Nanobody variants against a DipZ thioredoxin-like domain

A single leucine on a strand of the target touched all three complementarity-determining regions (CDRs) of the starting nanobody. The target was the DipZ thioredoxin-like C-terminal domain-containing protein from Corynebacterium, possibly represented here by just one domain. All structures and binding outcomes below were predicted, and none was measured.

Target sequence: MRRFSLEGRWRLAEQSITPVDKPGVVHLNYTAARVQLVASGRGTVTVTHPDGKREVHHVSSDGTLDLVRASKSRSEVIDIEVSKGLTIYSLTFG

Starting nanobody: QVQLVESGGGLAQAGGSLRLSCAASGRTFSIKITAWFRQPPGKEREFVAAGLWNFGATYYADSVKGRFTISRDNAKNTVYLQMNSLKPEDTAVYYCAAAREGYIDDPEDYDYWGQGTQVTVSS

Computed backbone of the complex, before any changes:
């Protein structure tokens, strides 16, 4: 089972969480080839890898973002920074 | 209607460990978040940790990160707080709380509360 931890201030709704005062950070330790985020609203999602590399994803409509897309399953700890007001529903793994 | 009962409090020495339990009963299907709060002597109640069970996510106050772990046994409707590397400043009454929604770290957003269990950490 995958678990992630949160930093920042978040509001929980029935199906989602939203960072409210400033960007929120999701700390994720995963083993998979793909990581996808289901989100709604407008803003950015920034992934920071252990080597410091950053990837910025712009969200302009409801949908799924590919945060990690690798040819093989790998284990990694990443930080996912979610801009204020952007609502996330789930992470999915492939 | 949900009832929460804490257990597992007591006396510990600095550097020691305790495990708190929060058993839930009643209409537990409505609970989306379970949290631990604590009230140190002479201070206001403060957030410790929360589990967002639908998402598989956990959230910790900075003061307990790396030392405390929140978890759930789904079969028993019981949430645990494993407290390691205890410090005298962890001395408090610990409360279990539950909610359907709200700010994760705001005690006013929690609908159900246990009666609390005392944790005392001596040097």
């Amino acid at each position: 089972m995958r678990r992630f931890s949160l930093e920042g201030r978040w509001r929980l709704a029935e199906q989602s969480i939203t960072p409210v005062d400033k960007p929120g950070v999701v700390h994720l330790n995963y083993t998979a080839a793909r990581v996808q985020l289901v989100a709604s609203g407008r803003g950015t999602v920034t992934v920071t890898h252990p080597d410091g590399k950053r990837e910025v994803h712009h969200v302009s409509s409801d949908g799924t973002l590919d945060l990690v897309r690798a040819s093989k399953s790998r284990s990694e700890v990443i930080d996912i920074e979610v801009s204020k007001g952007l609502t996330i529903y789930s992470l999915t793994f492939g | 209607q949900v009832q929460l009962v804490e257990s597992g409090g007591g006396l510990a020495q600095a550097g020691g460990s305790l495990r708190l339990s929060c058993a839930a009963s009643g209409r537990t299907f409505s609970i989306k978040i379970t949290a631990w709060f604590r009230q140190p002597p002479g201070k206001e109640r403060e957030f410790v940790a929360a589990g967002l069970w639908n998402f598989g996510a956990t959230y910790y106050a900075d003061s307990v990160k790396g030392r405390f772990t929140i978890s759930r046994d789904n079969a028993k409707n019981t949430v645990y707080l494993q407290m390691n590397s205890l410090k005298p400043e962890d001395t408090a009454v610990y409360y279990c709380a539950a909610a359907r929604e709200g700010y994760i770290d705001d005690p006013e957003d929690y609908d159900y509360w246990g009666q609390g269990t005392q944790v005392t950490v001596s040097s």

Residues were numbered sequentially along each chain, without an antibody numbering scheme. The leucine, target L12, lay against binder I33 and L52 and formed a backbone hydrogen bond with binder G102. CDR2 also paired with the backbone of target F4 and L6, while CDR3 ran along target R9 to L12. Each variant was made from the working design, meaning the best so far, and compared with it.

There was reason to expect that G102Y, in CDR3, made binding weaker. The variant could not be placed reliably on the target, so its contacts were unknown. The glycine's backbone bond to target L12 suggested an approach too close for an aromatic ring. The mutation was dropped.

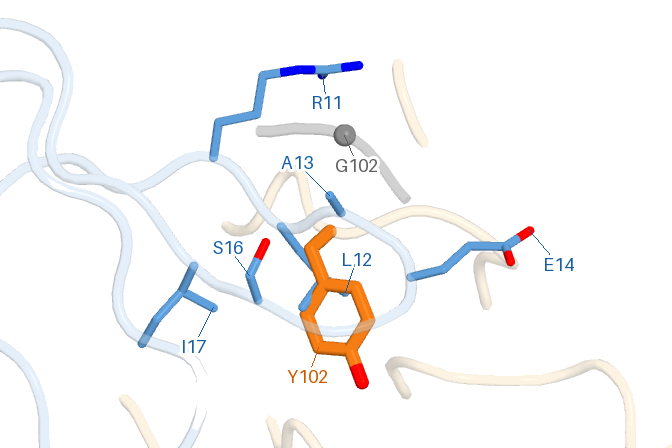
G102Y laid onto the earlier design's pose, with the old residue gray, the new side chain orange and target R11 to E14, S16 and I17 blue. Each close-up shows one of several predicted models, with close polar atoms joined by dashes; the description keeps to bonds found in a majority of the models.

Y103H, at the next CDR3 position, basically moved predicted binding nowhere. Tyrosine had rested against target R9, R11 and V20, and the smaller histidine kept only the arginines. The salt bridge from binder K65 to target E7 also disappeared. The full tyrosine ring seemed dispensable, but the starting design was retained.

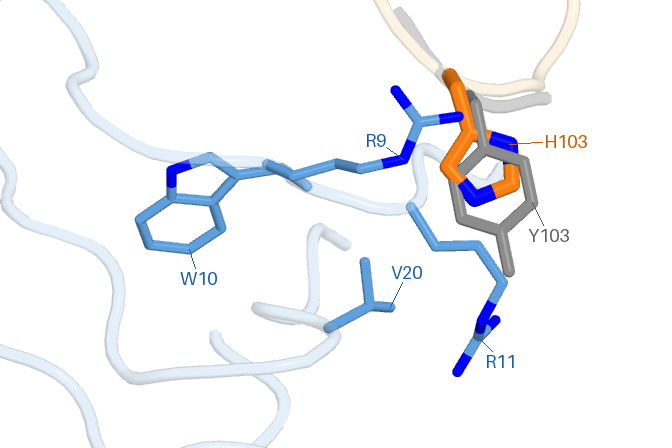
Y103H with target R9, W10, R11 and V20.

For the Y59L variant, in CDR2, the predicted affinity improved greatly. Tyrosine had contacted target L6 and G8 and hydrogen-bonded to the G8 backbone. Leucine gave up G8 and settled against target L6 and E7, while binder L52 loosened its contact with target L12. A flexible aliphatic side chain probably fitted this strand better than a rigid ring, enough to outweigh the lost hydrogen bond. Y59L entered the working design.

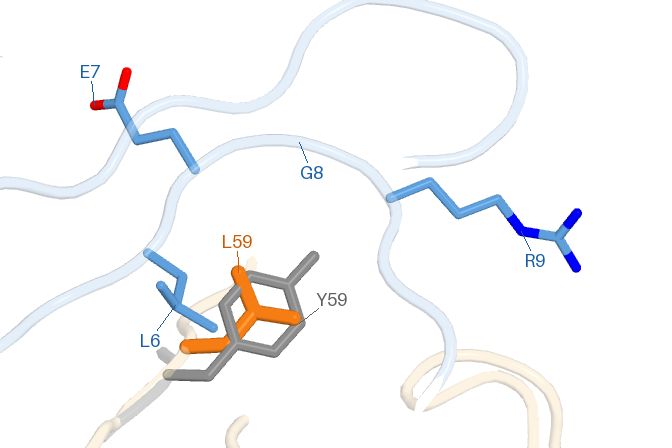
Y59L with target L6, E7, G8 and R9.

Next to the working design, F55L/L59Y/E101D/I104V was predicted to bind far worse. No dependable complex emerged. Binder F55 had covered target L12, Q15 to I17 and Y89, and I104 had lain against target W10, so smaller side chains may have left gaps at both sites. The variant also reversed the favorable change at 59 and shortened E101, which only grazed the target. It was discarded with no single cause identified.

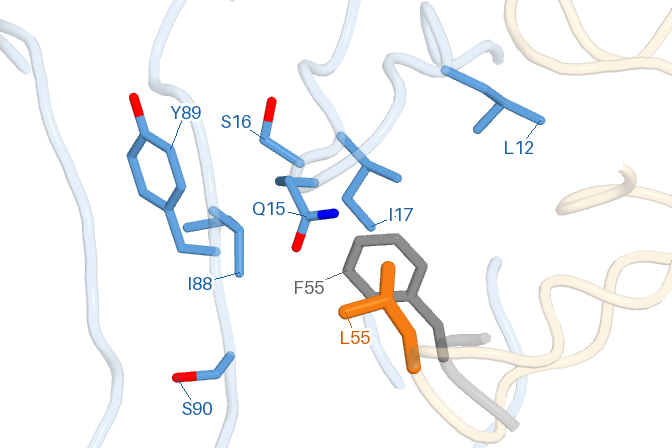
F55L with target L12, Q15 to I17 and I88 to S90.

There was reason to expect much weaker binding from L59Y/G102D/Y103V/D105I. Its position on the target was unresolved. Besides restoring tyrosine at 59, it put a charge at 102, close to the backbone of target L12, shrank the side chain at 103, and removed the acid that paired with target R9. Any of these could have contributed, and none was kept.

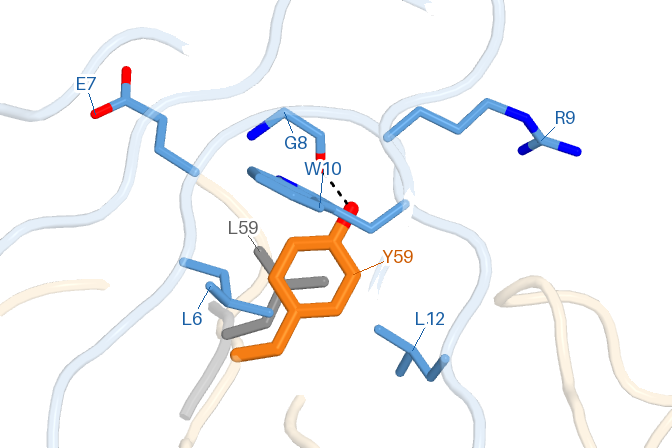
L59Y with target L6 to W10 and L12.

G56A, in CDR2, left predicted binding basically where it was. Glycine had brushed target F4, and alanine only skimmed target R2, R3 and F4, while binder L59 lost its contact with target E7. The methyl group appeared to find nothing to fill, and glycine stayed.

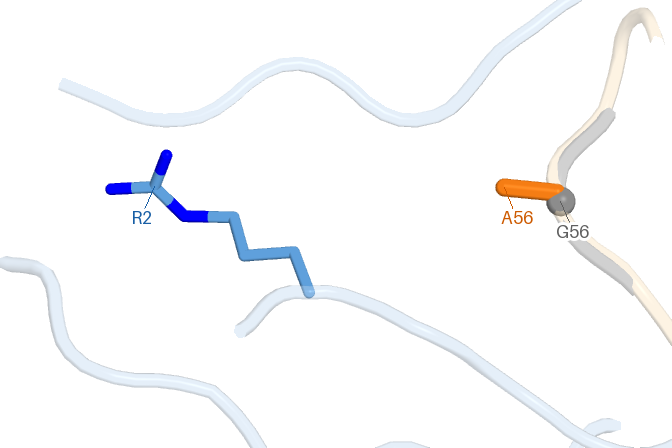
G56A with target R2.

For the Y103Q variant, the computed affinity improved. Glutamine kept the contact with target V20 but released R9 and R11. Binder D109 gained a salt bridge to target R11, while binder D105 lay less closely against target R9. Replacing the ring may have let the acidic part of CDR3 reach R11. The mutation was carried forward.

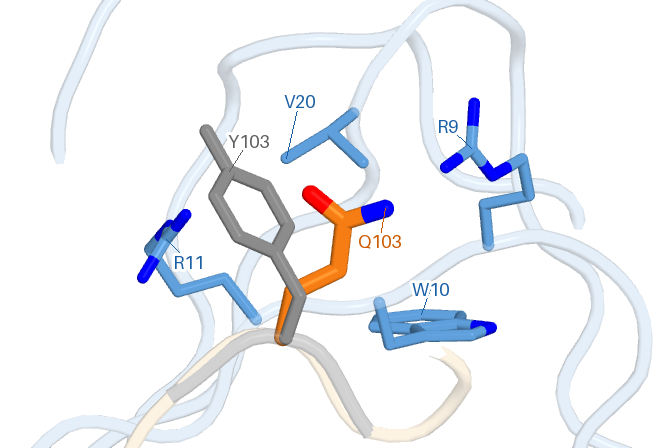
Y103Q with target R9, W10, R11 and V20.

The G56S variant was predicted to bind as well as the working design. Where glycine had lightly touched target M1 to F4, serine leaned on R3 and made a backbone hydrogen bond with F4. These additions near the chain's end apparently counted for little, and the mutation was not adopted.

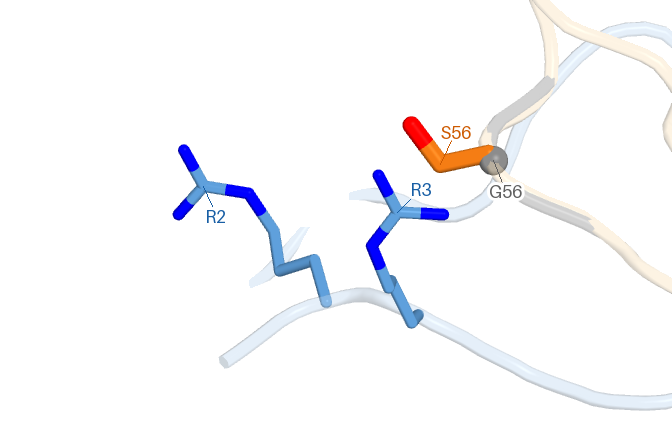
G56S with target R2 and R3.

L52I/T58E/R100Y/E101Q was expected to make binding neither stronger nor weaker. In CDR2, I52 firmed up a slight contact with target L12, and E58 added a salt bridge to target R3 and a backbone bond to F4 alongside that to L6. In CDR3, Y100 hydrogen-bonded to target E14, where arginine had by then only brushed L12, and Q101 remained as marginal as glutamate. The extra contacts brought no net gain, and the set was left behind.

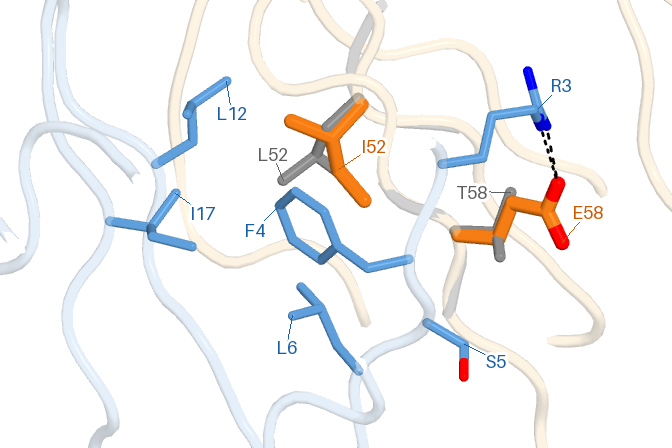
T58E and L52I with target R3 to L6, L12 and I17.

L59M basically did not shift predicted binding. Methionine held on to target L6 but lost leucine's contact with E7. This suggested that aliphatic contact with L6 was the more important of the two. Leucine remained.

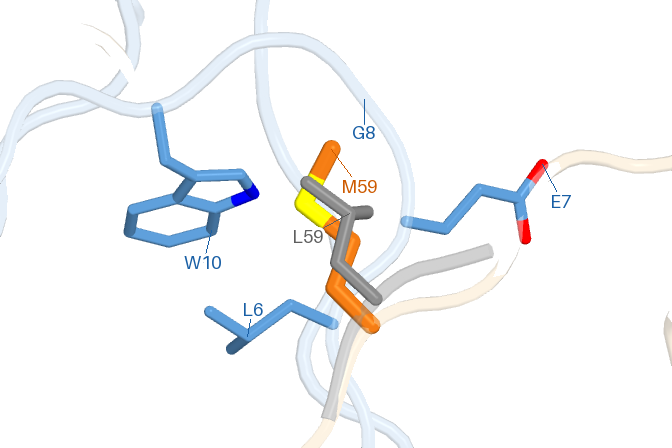
L59M with target L6, E7, G8 and W10.

For the G56Q variant, the predicted affinity held steady. Despite its length, glutamine merely grazed target R2 to F4, much as glycine had. Together with alanine and serine, this suggested an open position with room to spare. The working design was unchanged.

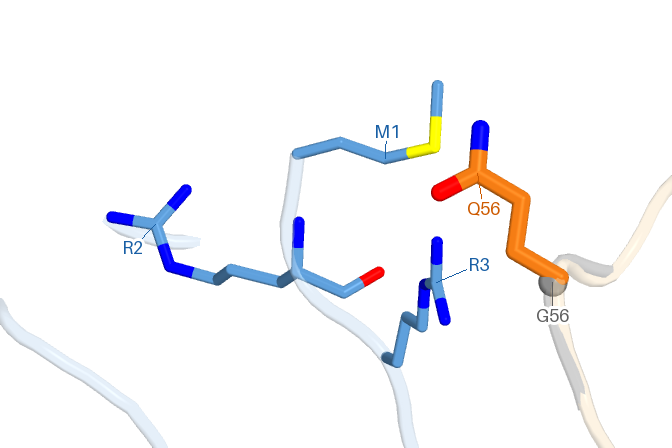
G56Q with target M1, R2 and R3.

Compared with the working design, L59F was predicted to bind far worse. Leucine had fitted against target L6 and E7, whereas phenylalanine yielded no trustworthy arrangement. Since both aromatic residues fared worse than leucine and methionine did not, shape probably mattered here beyond hydrophobicity alone. The mutation was rejected.

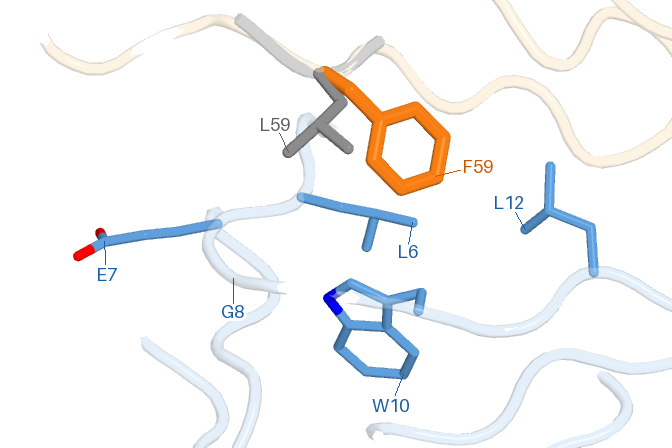
L59F with target L6, E7, G8, W10 and L12.

There was reason to expect that I33M, in CDR1, strengthened binding. Both side chains lay against target L12, and the only new interaction brought binder D62 near target E7, normally an unfavorable pairing of like charges. The contacts did not explain the gain, although flexible methionine may have fitted L12 more closely. I33M joined the working design.

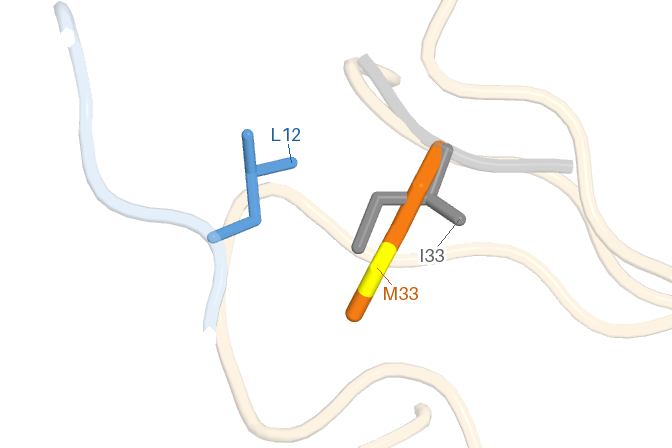
I33M with target L12.

K32I/L52Y/T58S/L59R pushed predicted binding sharply downward. No binding mode could be assigned with confidence. Binder K32 had been peripheral, but L52 had contacted target L12, T58 had paired with the backbone of target F4 and L6, and L59 had covered target L6 and E7. A ring at 52 or a charge at 59 could have disrupted these largely nonpolar surfaces, though the effects were inseparable. The variant was set aside.

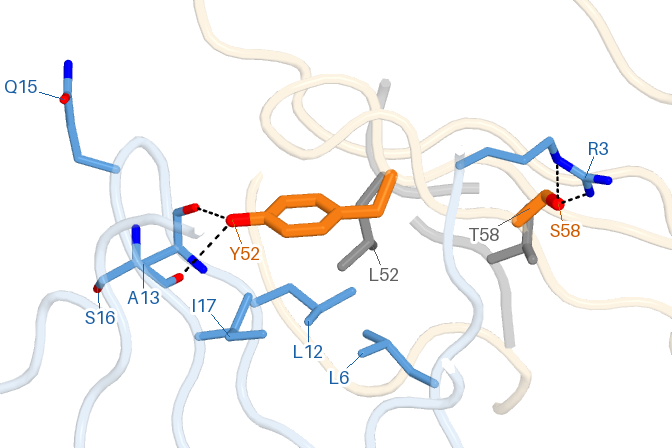
L52Y and T58S with target R3, L6, L12, A13 and Q15 to I17.

For the L52I/N54S/T58V/Q103I variant, the modelled affinity improved. I52 kept the contact with target L12, and S54 brushed L12 where asparagine had brushed target M1. V58 preserved the backbone bonds to target F4 and L6 and added contact with S5, consistent with valine's preference for strands. I103 moved from target V20 to R9 and R11. Binder D105 drew closer to target R9 and D106 gained a salt bridge to it, while D109 lost its bridge to R11. No mutation could be credited alone, and all four were kept.

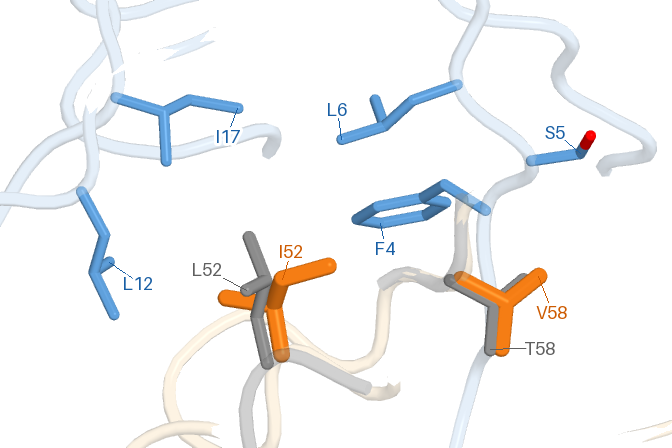
T58V and L52I with target F4, S5, L6, L12 and I17.

Next to the working design, I104R, in CDR3, was predicted to bind far worse. Arginine kept the backbone bond to target W10 and added a hydrogen bond to the G8 backbone, but lost isoleucine's side-chain contact with W10. Binder K32, S54 and E101 gained contacts around target A13 and E14, while the L59 contact with target E7 and the D106 bridge to target R9 were lost. Exchanging nonpolar cover on W10 for a positive charge near R9 probably cost more than the new contacts returned. Isoleucine stayed.

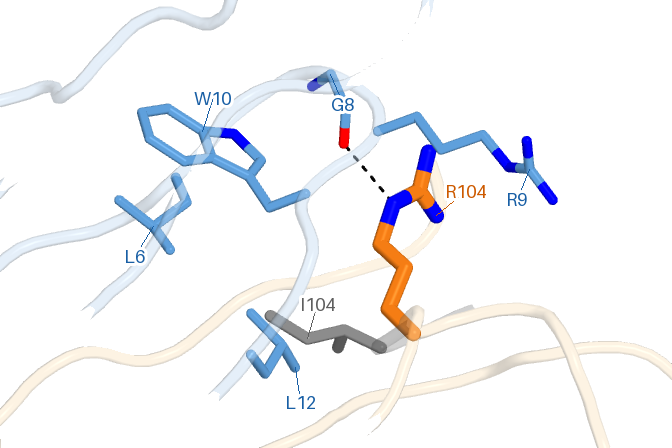
I104R with target L6, G8, R9, W10 and L12.

There was reason to expect that G102R made binding much weaker. As with tyrosine, no reliable complex was obtained. Both results suggested that the backbone bond to target L12 left no room for a large side chain, whether aromatic or charged. Glycine was retained.

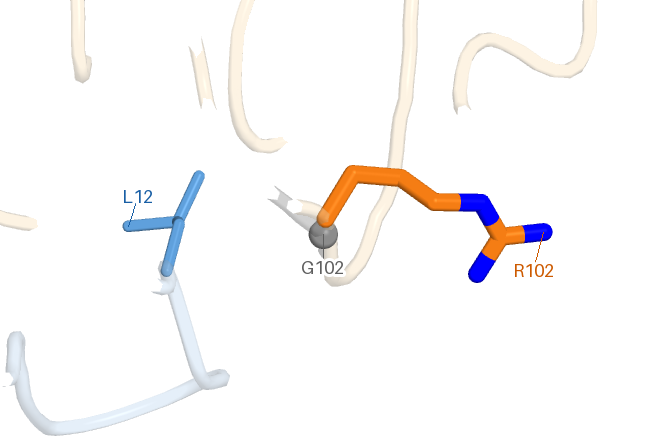
G102R with target L12.

The best design overall was I33M/L52I/N54S/T58V/Y59L/Y103I. Its interface was modelled with confidence, and it was predicted to bind far better than the starting nanobody.

Final nanobody: QVQLVESGGGLAQAGGSLRLSCAASGRTFSIKMTAWFRQPPGKEREFVAAGIWSFGAVLYADSVKGRFTISRDNAKNTVYLQMNSLKPEDTAVYYCAAAREGIIDDPEDYDYWGQGTQVTVSS

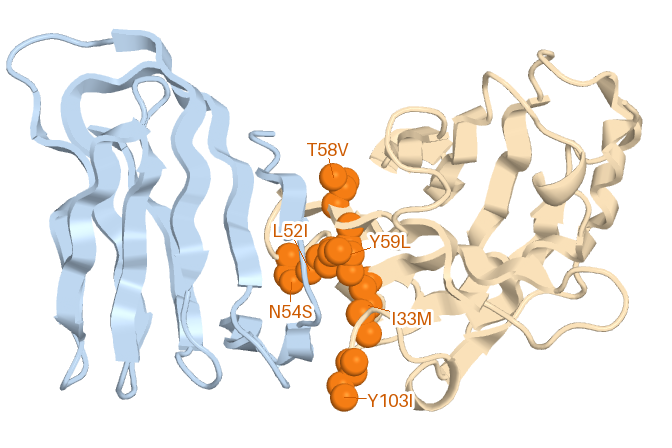
The final complex, with the target pale blue, the binder pale orange and side chains that differ from the start as orange spheres.

Overall, the predictions favored a binder that paired with the target's backbone, through G56 and V58 at target F4 and L6, and through G102 and I104 at target L12 and W10. Around these bonds, they favored aliphatic side chains: leucine or methionine at 59 against target L6, isoleucine at 104 against W10, and methionine at 33 with isoleucine or leucine at 52 against L12. Binder F55 covered target Q15 to I17, I88 and Y89, although it was never tested alone. Charged partners lay at the margins, with binder D105 and D106 at target R9 and binder K65 at target E7.

Position 56 tolerated every residue tried, and 103 did not need a ring. The predictions argued against an aromatic residue at 59, a large side chain at 102 and arginine at 104, and gave little reward for extra polar contacts near the target's N-terminus.